# Mutating an antibody Fv against a Sphingomonas MazG domain protein

The target is a MazG nucleotide pyrophosphohydrolase domain protein from Sphingomonas.

Target sequence: MNRKEHLMITAAEEAMEVGHRISKALRFGLTEVQPGQPLTNAERIIDEFHDLFVMMEMLREEGHLPYTSFVPGIEKTDAKREKVNRLMDTISRREGTLDD

Starting heavy and light chains, each numbered sequentially: VH: QVQLVESGGGVVRPGRSLRLSCAASGFTFSDNNMNWVRQAPGKGLEWVAYIGVNPKFPYYRDSVKGRFTISRDDSKNTLYLQMNSLRTEDTAVYYCARLNVYYSPPSYLPIGMDVWGLGTTVTVSS VL: DIVMTQSPLSLSVTPGEPASISCRSSQSLLLFFGYNYLDWYLQKPGHSPQLLIYLASRRASGVPDRFSGSGSGTEYTLKISRVEAEDVGVYYCMQRLNVPFTFGQGTKLEIK

Predicted starting complex, target first:
């Protein structure tokens, strides 16, 4: 495995750790602190996000990603927020599982 | 020992084309992002184009976009700038420069443009 | 495009005295955290540019410790603690946060 592939796998692992910590928070609570650990699950989610961002920076710096801004425009972020909200509304109507 | 050498400059009339080359030696060219930077007579530095280690990631300043093409041939350790539809305002000394990241454990240093060539002169005049 | 503004544009210094050059960017050169993507270059008369300072404050290899960089966000400073004759030339700041990469106008340093 060459350096590029190692960096890409490390980035993927950091992304999986974000998901892992979200899963822990759903099962055990955002404020839960696991034995022998100093941080809550909520704090760990943020730490893993920071680690992922550093891996994204390294990938761009070494030329493996396009040299574009990591800061998306407000139009793009508004569209994502709207899409997520529509999905949640659609699921609520179909499933009857969410409180209105 | 680390060296970049530009060639291909010359005097041409507006509307003509030139191809600049930048020969690299003393480092692993294929591991480095590359830039062209120009300097008009008596003026400051102006970035022209970037190409990543993946050559599908080129970027250009707006004034040359569509006219200039940056490319690289890693088997020849050479960076290129194809300049079409040249204009008098393209008159400059053209430098190639590597955009370097140094990594030797435990160090990681995104250094920037640490090696520059000597430049090649392009003159576009009637 | 990120506009880089240098001041002063010209500086005349007695040998052995300090010099200070400012660079201001039209937007922050710091992402969420970590690096300020601001470099300093020196172009000596008749020569190609050479890197002095990268990421606002880090000296490039072989650069004397009389050169230092500081600043964050939109304001950056290059300092020379004791100017020497070989420091003559034009100093440029450059941002590499985003393409297009952009340079300041340059600051010409001369010896009195």
């Amino acid at each position: 495995m060459n350096r590029k592939e190692h960096l890409m796998i490390t980035a993927a692992e950091e992304a999986m750790e974000v998901g892992h910590r979200i899963s822990k928070a759903l099962r055990f609570g955002l404020t839960e602190v696991q034995p022998g650990q100093p941080l809550t699950n909520a704090e760990r989610i943020i730490d893993e996000f920071h680690d992922l961002f550093v891996m994204m920076e390294m990938l761009r710096e070494e030329g493996h990603l396009p040299y574009t801004s990591f800061v998306p425009g407000i139009e793009k972020t508004d569209a994502k927020r709207e899409k997520v909200n529509r999905l949640m509304d659609t699921i609520s109507r179909r499933e009857g599982t969410l409180d209105d | 020992q680390v060296q970049l050498v530009e060639s291909g400059g010359g005097v041409v009339r507006p509307g003509r084309s030139l191809r600049l080359s930048c020969a690299a030696s003393g480092f692993t060219f294929s591991d480095n992002n590359m830039n062209w930077v120009r300097q008009a007579p008596g003026k400051g530095l102006e970035w022209v184009a970037y190409i990543g280690v993946n050559p599908k990631f080129p970027y250009y300043r707006d004034s040359v976009k569509g006219r200039f093409t940056i490319s690289r041939d890693d088997s020849k350790n050479t960076l290129y700038l194809q300049m079409n539809s040249l204009r008098t305002e393209d008159t400059a000394v053209y430098y190639c420069a590597r955009l370097n990241v140094y990594y030797s454990p435990p160090s990681y240093l995104p250094i920037g443009m640490d090696v520059w060539g000597l430049g090649t002169t392009v003159t576009v005049s009637s | 495009d990120i506009v880089m503004t240098q001041s002063p544009l010209s500086l005349s210094v007695t040998p052995g005295e300090p010099a200070s050059i400012s660079c201001r960017s039209s937007q922050s050169l710091l992402l969420f955290f970590g690096y300020n993507y601001l470099d300093w270059y020196l172009q000596k008369p008749g020569h190609s540019p050479q890197l002095l300072i990268y990421l606002a404050s880090r000296r490039a290899s072989g650069v004397p410790d009389r050169f230092s960089g500081s600043g964050s966000g939109t304001e950056y400073t290059l300092k020379i603690s004791r100017v020497e004759a070989e420091d003559v030339g034009v100093y440029y700041c450059m941002q590499r946060l985003n393409v297009p990469f952009t340079f300041g106008q340059g600051t010409k340093l001369e010896i009195k």

All structures and outcomes below are computed by a structural model, so they are plausible but untested by experiment.

## Heavy P105S and I111L

This variant is expected to be a far weaker binder than its parent, the starting design. Neither heavy Pro105 nor Ile111, both in CDR-H3, touches the target steadily, and the variant cannot be placed reliably. Contacts do not explain the loss, though loop shape may matter.

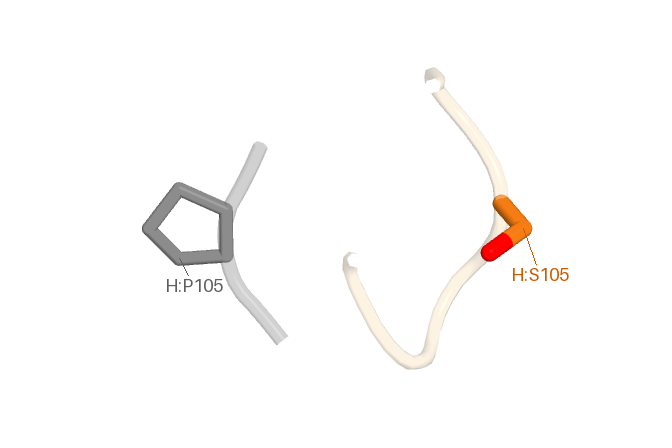
Heavy P105S overlaid on the parent's pose, with the old side chain gray and the new one orange; target residues, blue in other close-ups, are too distant to appear. These views use one predicted model apiece and draw its polar contacts as dashes; the text goes by what most predictions agree on, which may be fewer bonds.

## Heavy V53G and Y108G

Predicted binding is greatly reduced. In the parent, heavy Val53 rests against target Gly63, while heavy Tyr108 lies on target Met58 and Glu62 and hydrogen-bonds to Glu61. Glycine removes both side chains, and no dependable binding arrangement emerges.

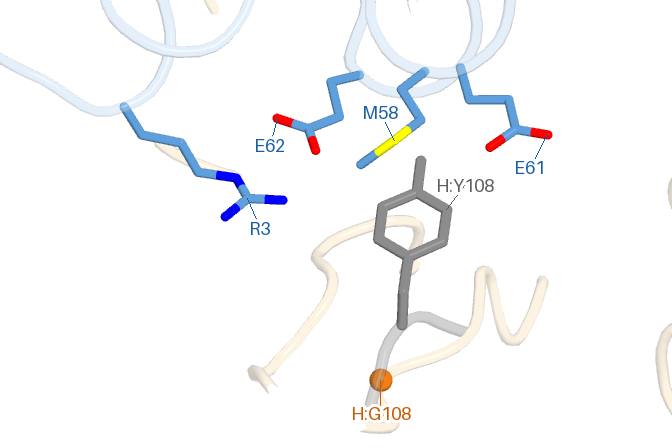
Heavy Y108G with target Arg3, Met58, Glu61 and Glu62.

## Heavy N54D and F57M

These CDR-H2 mutations come out ahead in the prediction. Heavy Asn54 only grazes target Gly63, whereas Asp54 forms a salt bridge with target Lys4 and a backbone hydrogen bond to His64. Heavy Met57 keeps the phenylalanine's contacts with target Leu65 and Pro66. Heavy Val53 gains a backbone bond to target Gly63, although heavy Tyr108 and light Tyr37 lose their bonds to target Glu61.

Charge pairing is a plausible cause, but neither mutation is tested alone. This variant becomes the parent.

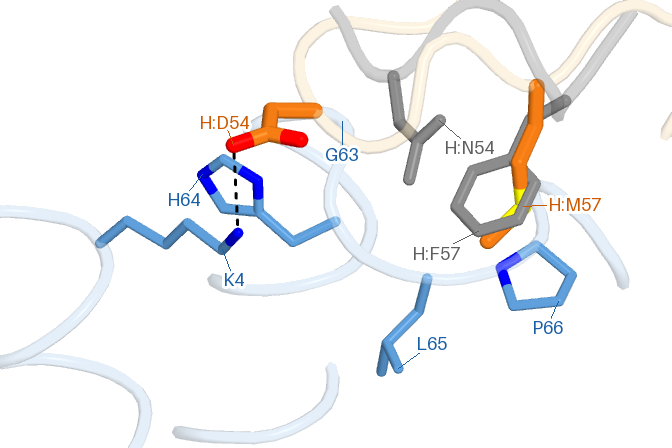
Heavy N54D and F57M with target Lys4, Gly63, His64, Leu65 and Pro66.

## Light F33N

Asparagine at this CDR-L1 position reduces predicted binding. Light Phe33 lies against target His50 and Phe53, but Asn33 retains only Phe53, and nearby light Leu31 also loses contacts. The amide appears to give up aromatic packing without gaining a hydrogen bond.

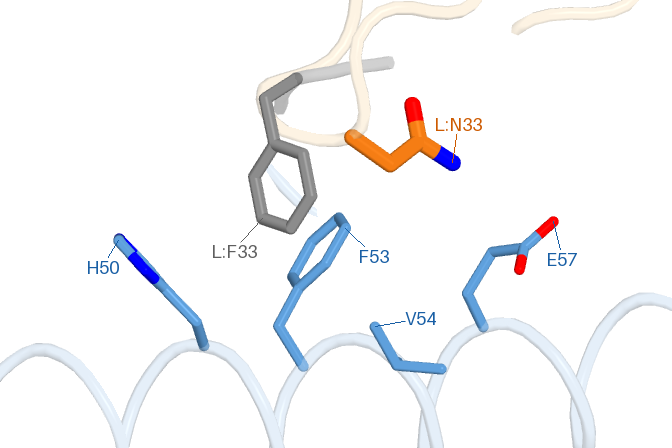
Light F33N with target His50, Phe53, Val54 and Glu57.

## Heavy V53G and light F32N

The pair comes out behind in the prediction. Heavy Gly53 loses valine's backbone bond to target Gly63 and its contact with His64. Light Phe32 meets target Phe49 and Phe53, while Asn32 reaches only Phe53. Either a looser CDR-H2 or poorer cover of these rings could be responsible.

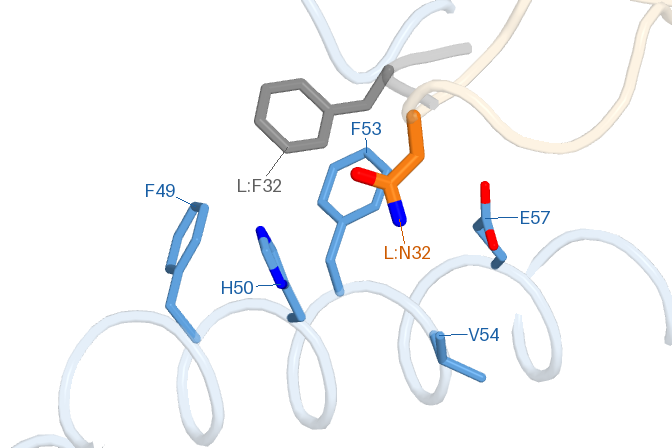
Light F32N with target Phe49, His50, Phe53, Val54 and Glu57.

## Light F33S

With serine here, the Fv is expected to be a stronger binder. Light Ser33 trades packing against target His50 and Phe53 for side-chain and backbone hydrogen bonds to target Glu57. Heavy Tyr108 and light Tyr37 also regain their bonds to target Glu61.

Since asparagine does not help, polarity alone seems insufficient: the short hydroxyl probably suits the position of the carboxylate. F33S joins the parent.

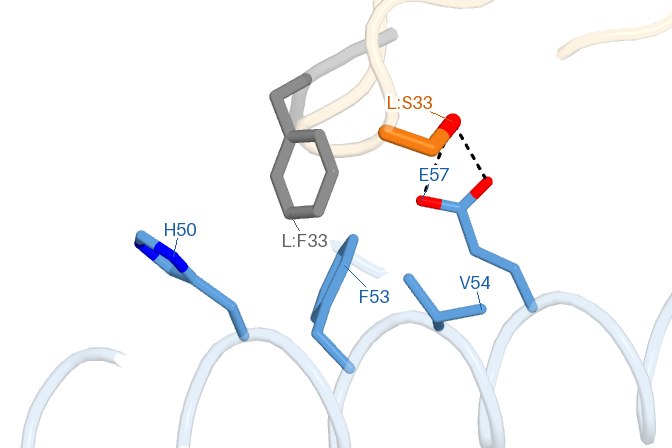
Light F33S with target His50, Phe53, Val54 and Glu57.

## Heavy Y103R and light R96H

Predicted binding is essentially unchanged, and the parent stays. Heavy Tyr103 contacts target Arg3 and Glu62. Arginine in its place makes a salt bridge with Glu62 but brings positive charge near Arg3, so the effects may cancel. Light His96 preserves the bond to target Tyr67, which comes from the binder's backbone.

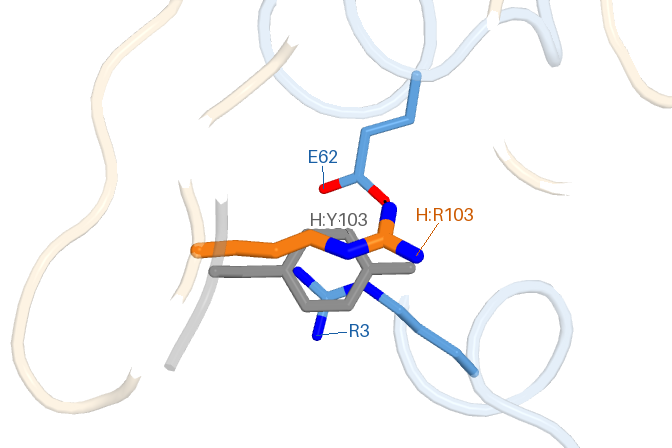
Heavy Y103R with target Arg3 and Glu62.

## Heavy N33Q and V53T

A weaker binder is expected. Heavy Gln33 keeps asparagine's bond to the backbone of target Glu61 and adds contact with Glu62 and Gly63. However, heavy Thr53 only brushes the target, and both it and heavy Asp54 lose their backbone bonds to target Gly63. That lost pairing may outweigh the added packing.

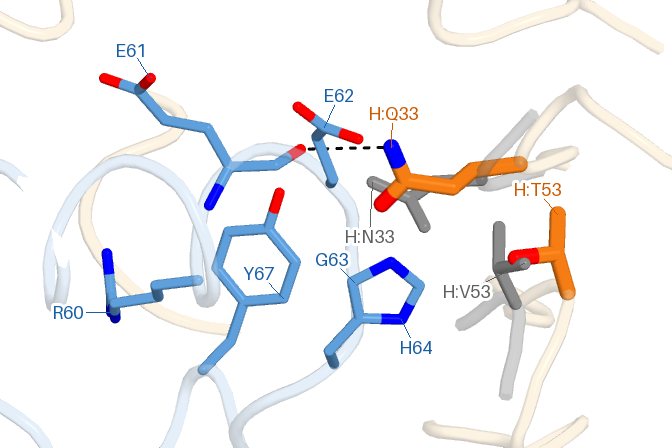
Heavy N33Q and V53T with target Arg60 through His64 and Tyr67.

## Heavy Y103D and light N98T

This variant falls far behind in the prediction. Light Thr98 keeps asparagine's hold on target Ser69 and adds contacts with Tyr67 and Thr68. Heavy Asp103 loses tyrosine's contacts with target Arg3 and Glu62, perhaps repelled by the glutamate, and the CDR-H2 backbone bonds to target Gly63 also disappear.

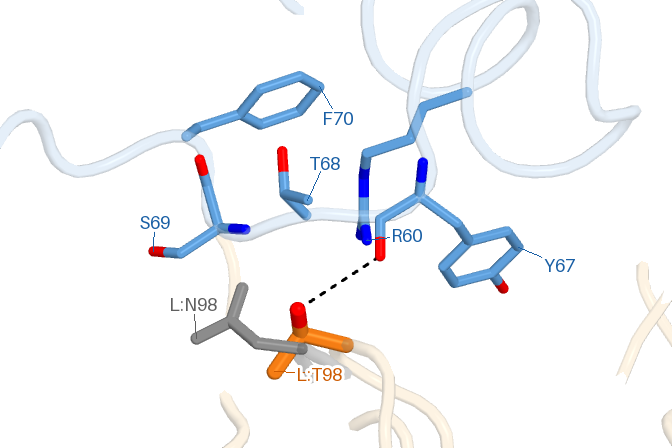
Light N98T with target Arg60, Tyr67, Thr68, Ser69 and Phe70.

## Heavy Y108H

This single mutation sharply reduces predicted binding. Heavy Tyr108 sits against target Met58 and hydrogen-bonds to Glu61; with histidine, the model finds no convincing complex. The smaller ring probably cannot supply both the nonpolar surface and the reach of tyrosine.

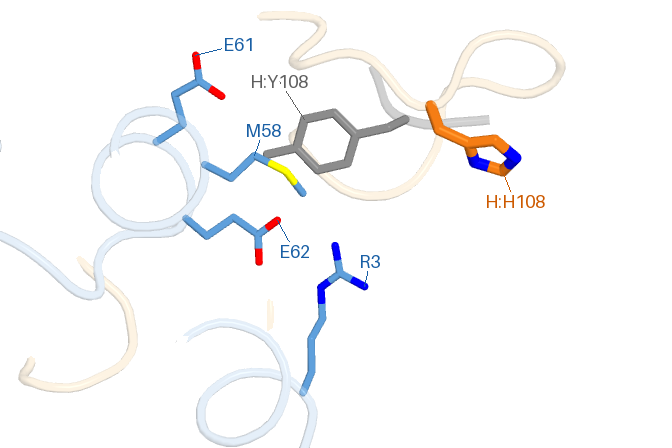
Heavy Y108H with target Arg3, Met58, Glu61 and Glu62.

## Light S33R

Arginine comes out behind serine in the prediction. Light Arg33 touches target His50 but loses serine's bonds to Glu57, and forms no salt bridge in exchange. Its charge is complementary, but the side chain is probably too long to use it here.

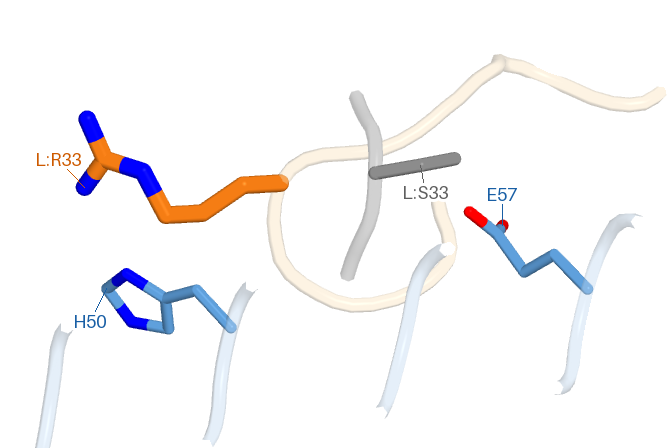
Light S33R with target His50 and Glu57.

## Heavy Y103D and Y108D

The double aspartate variant is expected to be a much weaker binder. The parent's tyrosines together engage target Arg3, Met58, Glu61 and Glu62, while neither replacement makes lasting contact. Short, negative side chains seem poorly suited to this glutamate-rich helix end.

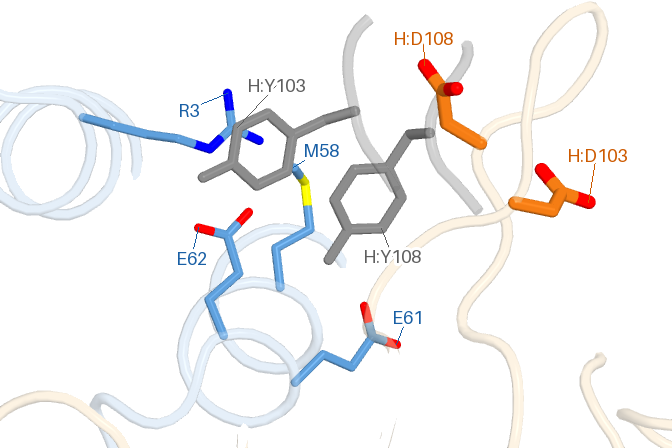
Heavy Y103D and Y108D with target Arg3, Met58, Glu61 and Glu62.

## Heavy V101L and Y108F

Predicted binding is severely reduced, and the variant's placement is uncertain. In the parent, heavy Val101 fits against target Glu61 and Glu62, where leucine may be too bulky. Heavy Phe108 lacks the hydroxyl that tyrosine offers these glutamates. Either change could account for the loss.

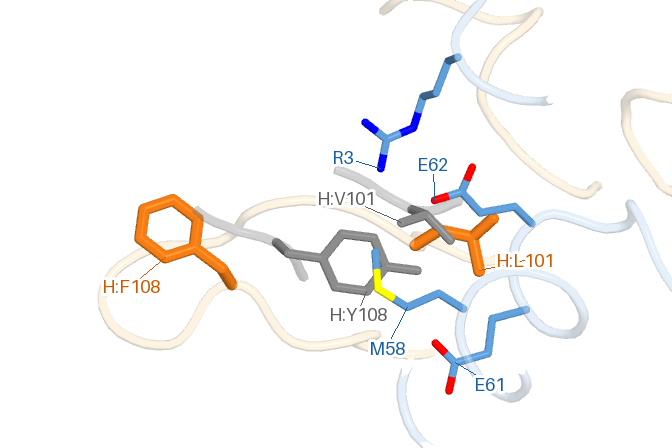
Heavy V101L and Y108F with target Arg3, Met58, Glu61 and Glu62.

## Light L31K and F32V

The prediction puts this pair far behind the parent. Light Leu31 contacts target Glu57 and Phe70, and light Phe32 contacts target Phe49 and Phe53. The variant yields no trustworthy complex, but a charged lysine and a smaller valine would plausibly cover this largely aromatic patch poorly.

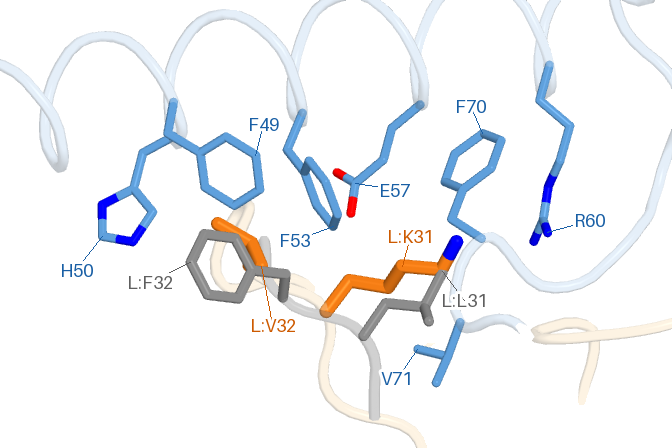
Light L31K and F32V with target residues including Phe49, Phe53, Glu57 and Phe70.

## Heavy G52E

Predicted binding is reduced. Heavy Gly52 hardly reaches target Gly63, whereas Glu52 packs against it. Despite some gains elsewhere, heavy Asn33, Pro55 and Met57 lose contacts with target Glu61, His64 and Pro66, respectively. The added side chain may displace its neighbors.

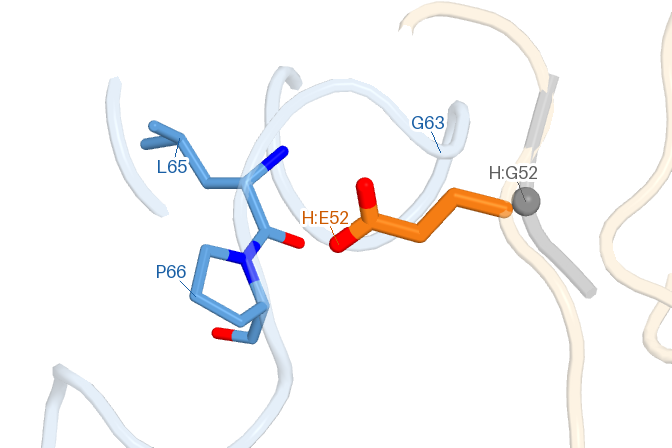
Heavy G52E with target Gly63, Leu65 and Pro66.

## Light Y37R and R96M

A far weaker binder is expected. Light Tyr37 hydrogen-bonds to target Glu57 and Glu61, but Arg37 merely skims Glu61 and Tyr67. Light Met96 retains the backbone bond to target Tyr67. The contacts point toward the lost tyrosine, although its effect is not isolated.

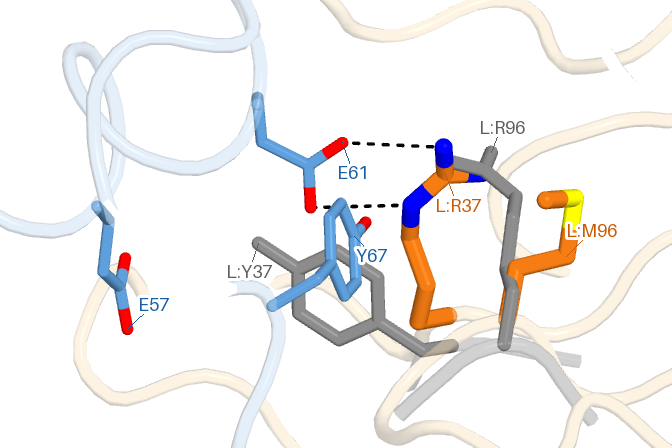
Light Y37R and R96M with target Glu57, Glu61 and Tyr67.

## Heavy M57W and light N98D

Predicted binding is improved, and both mutations enter the parent. Heavy Trp57 keeps methionine's contact with target Pro66 but loses Leu65. Light Asp98, like asparagine, touches target Ser69 and bonds to its backbone.

Elsewhere, heavy Tyr108 gains a bond to target Glu62, and light Ser33 gains contact with target Phe53 while losing its backbone bond to Glu57. These shifts do not clearly explain the improvement, and neither mutation can be credited alone.

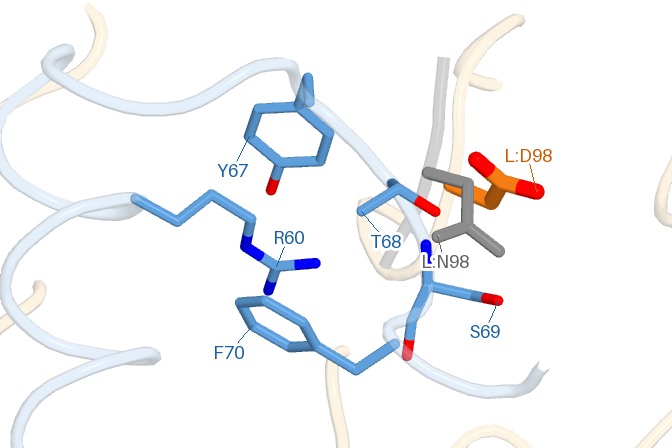
Light N98D with target Arg60, Tyr67, Thr68, Ser69 and Phe70.

## Heavy P106R

The variant comes out about level in the prediction and is not kept. Neither proline nor arginine at this CDR-H3 position contacts the target consistently, which may be why the exchange is tolerated.

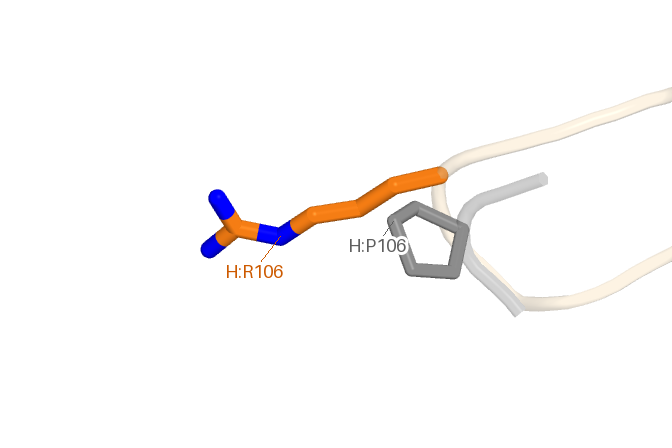
Heavy P106R, with no target residue near enough to be drawn.

## The final design and what the target favors

The best design carries heavy N54D and F57W (by way of methionine) with light F33S and N98D. It is expected to be a far stronger binder than the start, and its interface is modelled with moderate confidence.

Final sequences: VH: QVQLVESGGGVVRPGRSLRLSCAASGFTFSDNNMNWVRQAPGKGLEWVAYIGVDPKWPYYRDSVKGRFTISRDDSKNTLYLQMNSLRTEDTAVYYCARLNVYYSPPSYLPIGMDVWGLGTTVTVSS VL: DIVMTQSPLSLSVTPGEPASISCRSSQSLLLFSGYNYLDWYLQKPGHSPQLLIYLASRRASGVPDRFSGSGSGTEYTLKISRVEAEDVGVYYCMQRLDVPFTFGQGTKLEIK

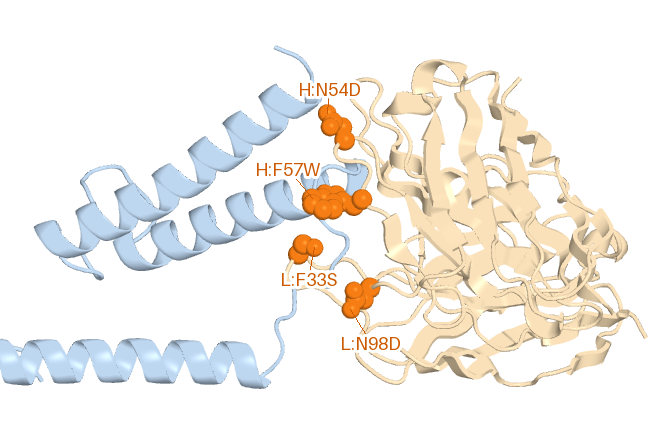
The final complex, with the target pale blue, the binder pale orange and side chains that differ from the start as orange spheres.

Around target Glu57, Glu61 and Glu62, the predictions favor neutral hydroxyl side chains: light Ser33, light Tyr37 and heavy Tyr108. Single mutations support Ser33 and Tyr108 most directly. Target Phe49 and Phe53 appear to suit nonpolar light Leu31 and Phe32, while heavy Tyr50 and Tyr59 and light Val99 and Phe101, all left unvaried, pack around target Tyr67.

Along the target loop from Gly63 to Pro66, the favored arrangement has glycine at heavy 52, backbone pairing through heavy Val53 and Asp54, and heavy Trp57 against the proline. Heavy Asp54 also offers a negative charge to target Lys4, and light Asp98 hydrogen-bonds to target Ser69.

The predictions disfavor histidine at heavy 108, glutamate at heavy 52, and asparagine or arginine at light 33. Paired mutations also caution against aspartate at heavy 103 or 108, arginine at light 37, and stripping nonpolar surface from light 31 and 32. Even replacing heavy Pro105 and Ile111 together, with no stable target contact to lose, carries a large predicted cost.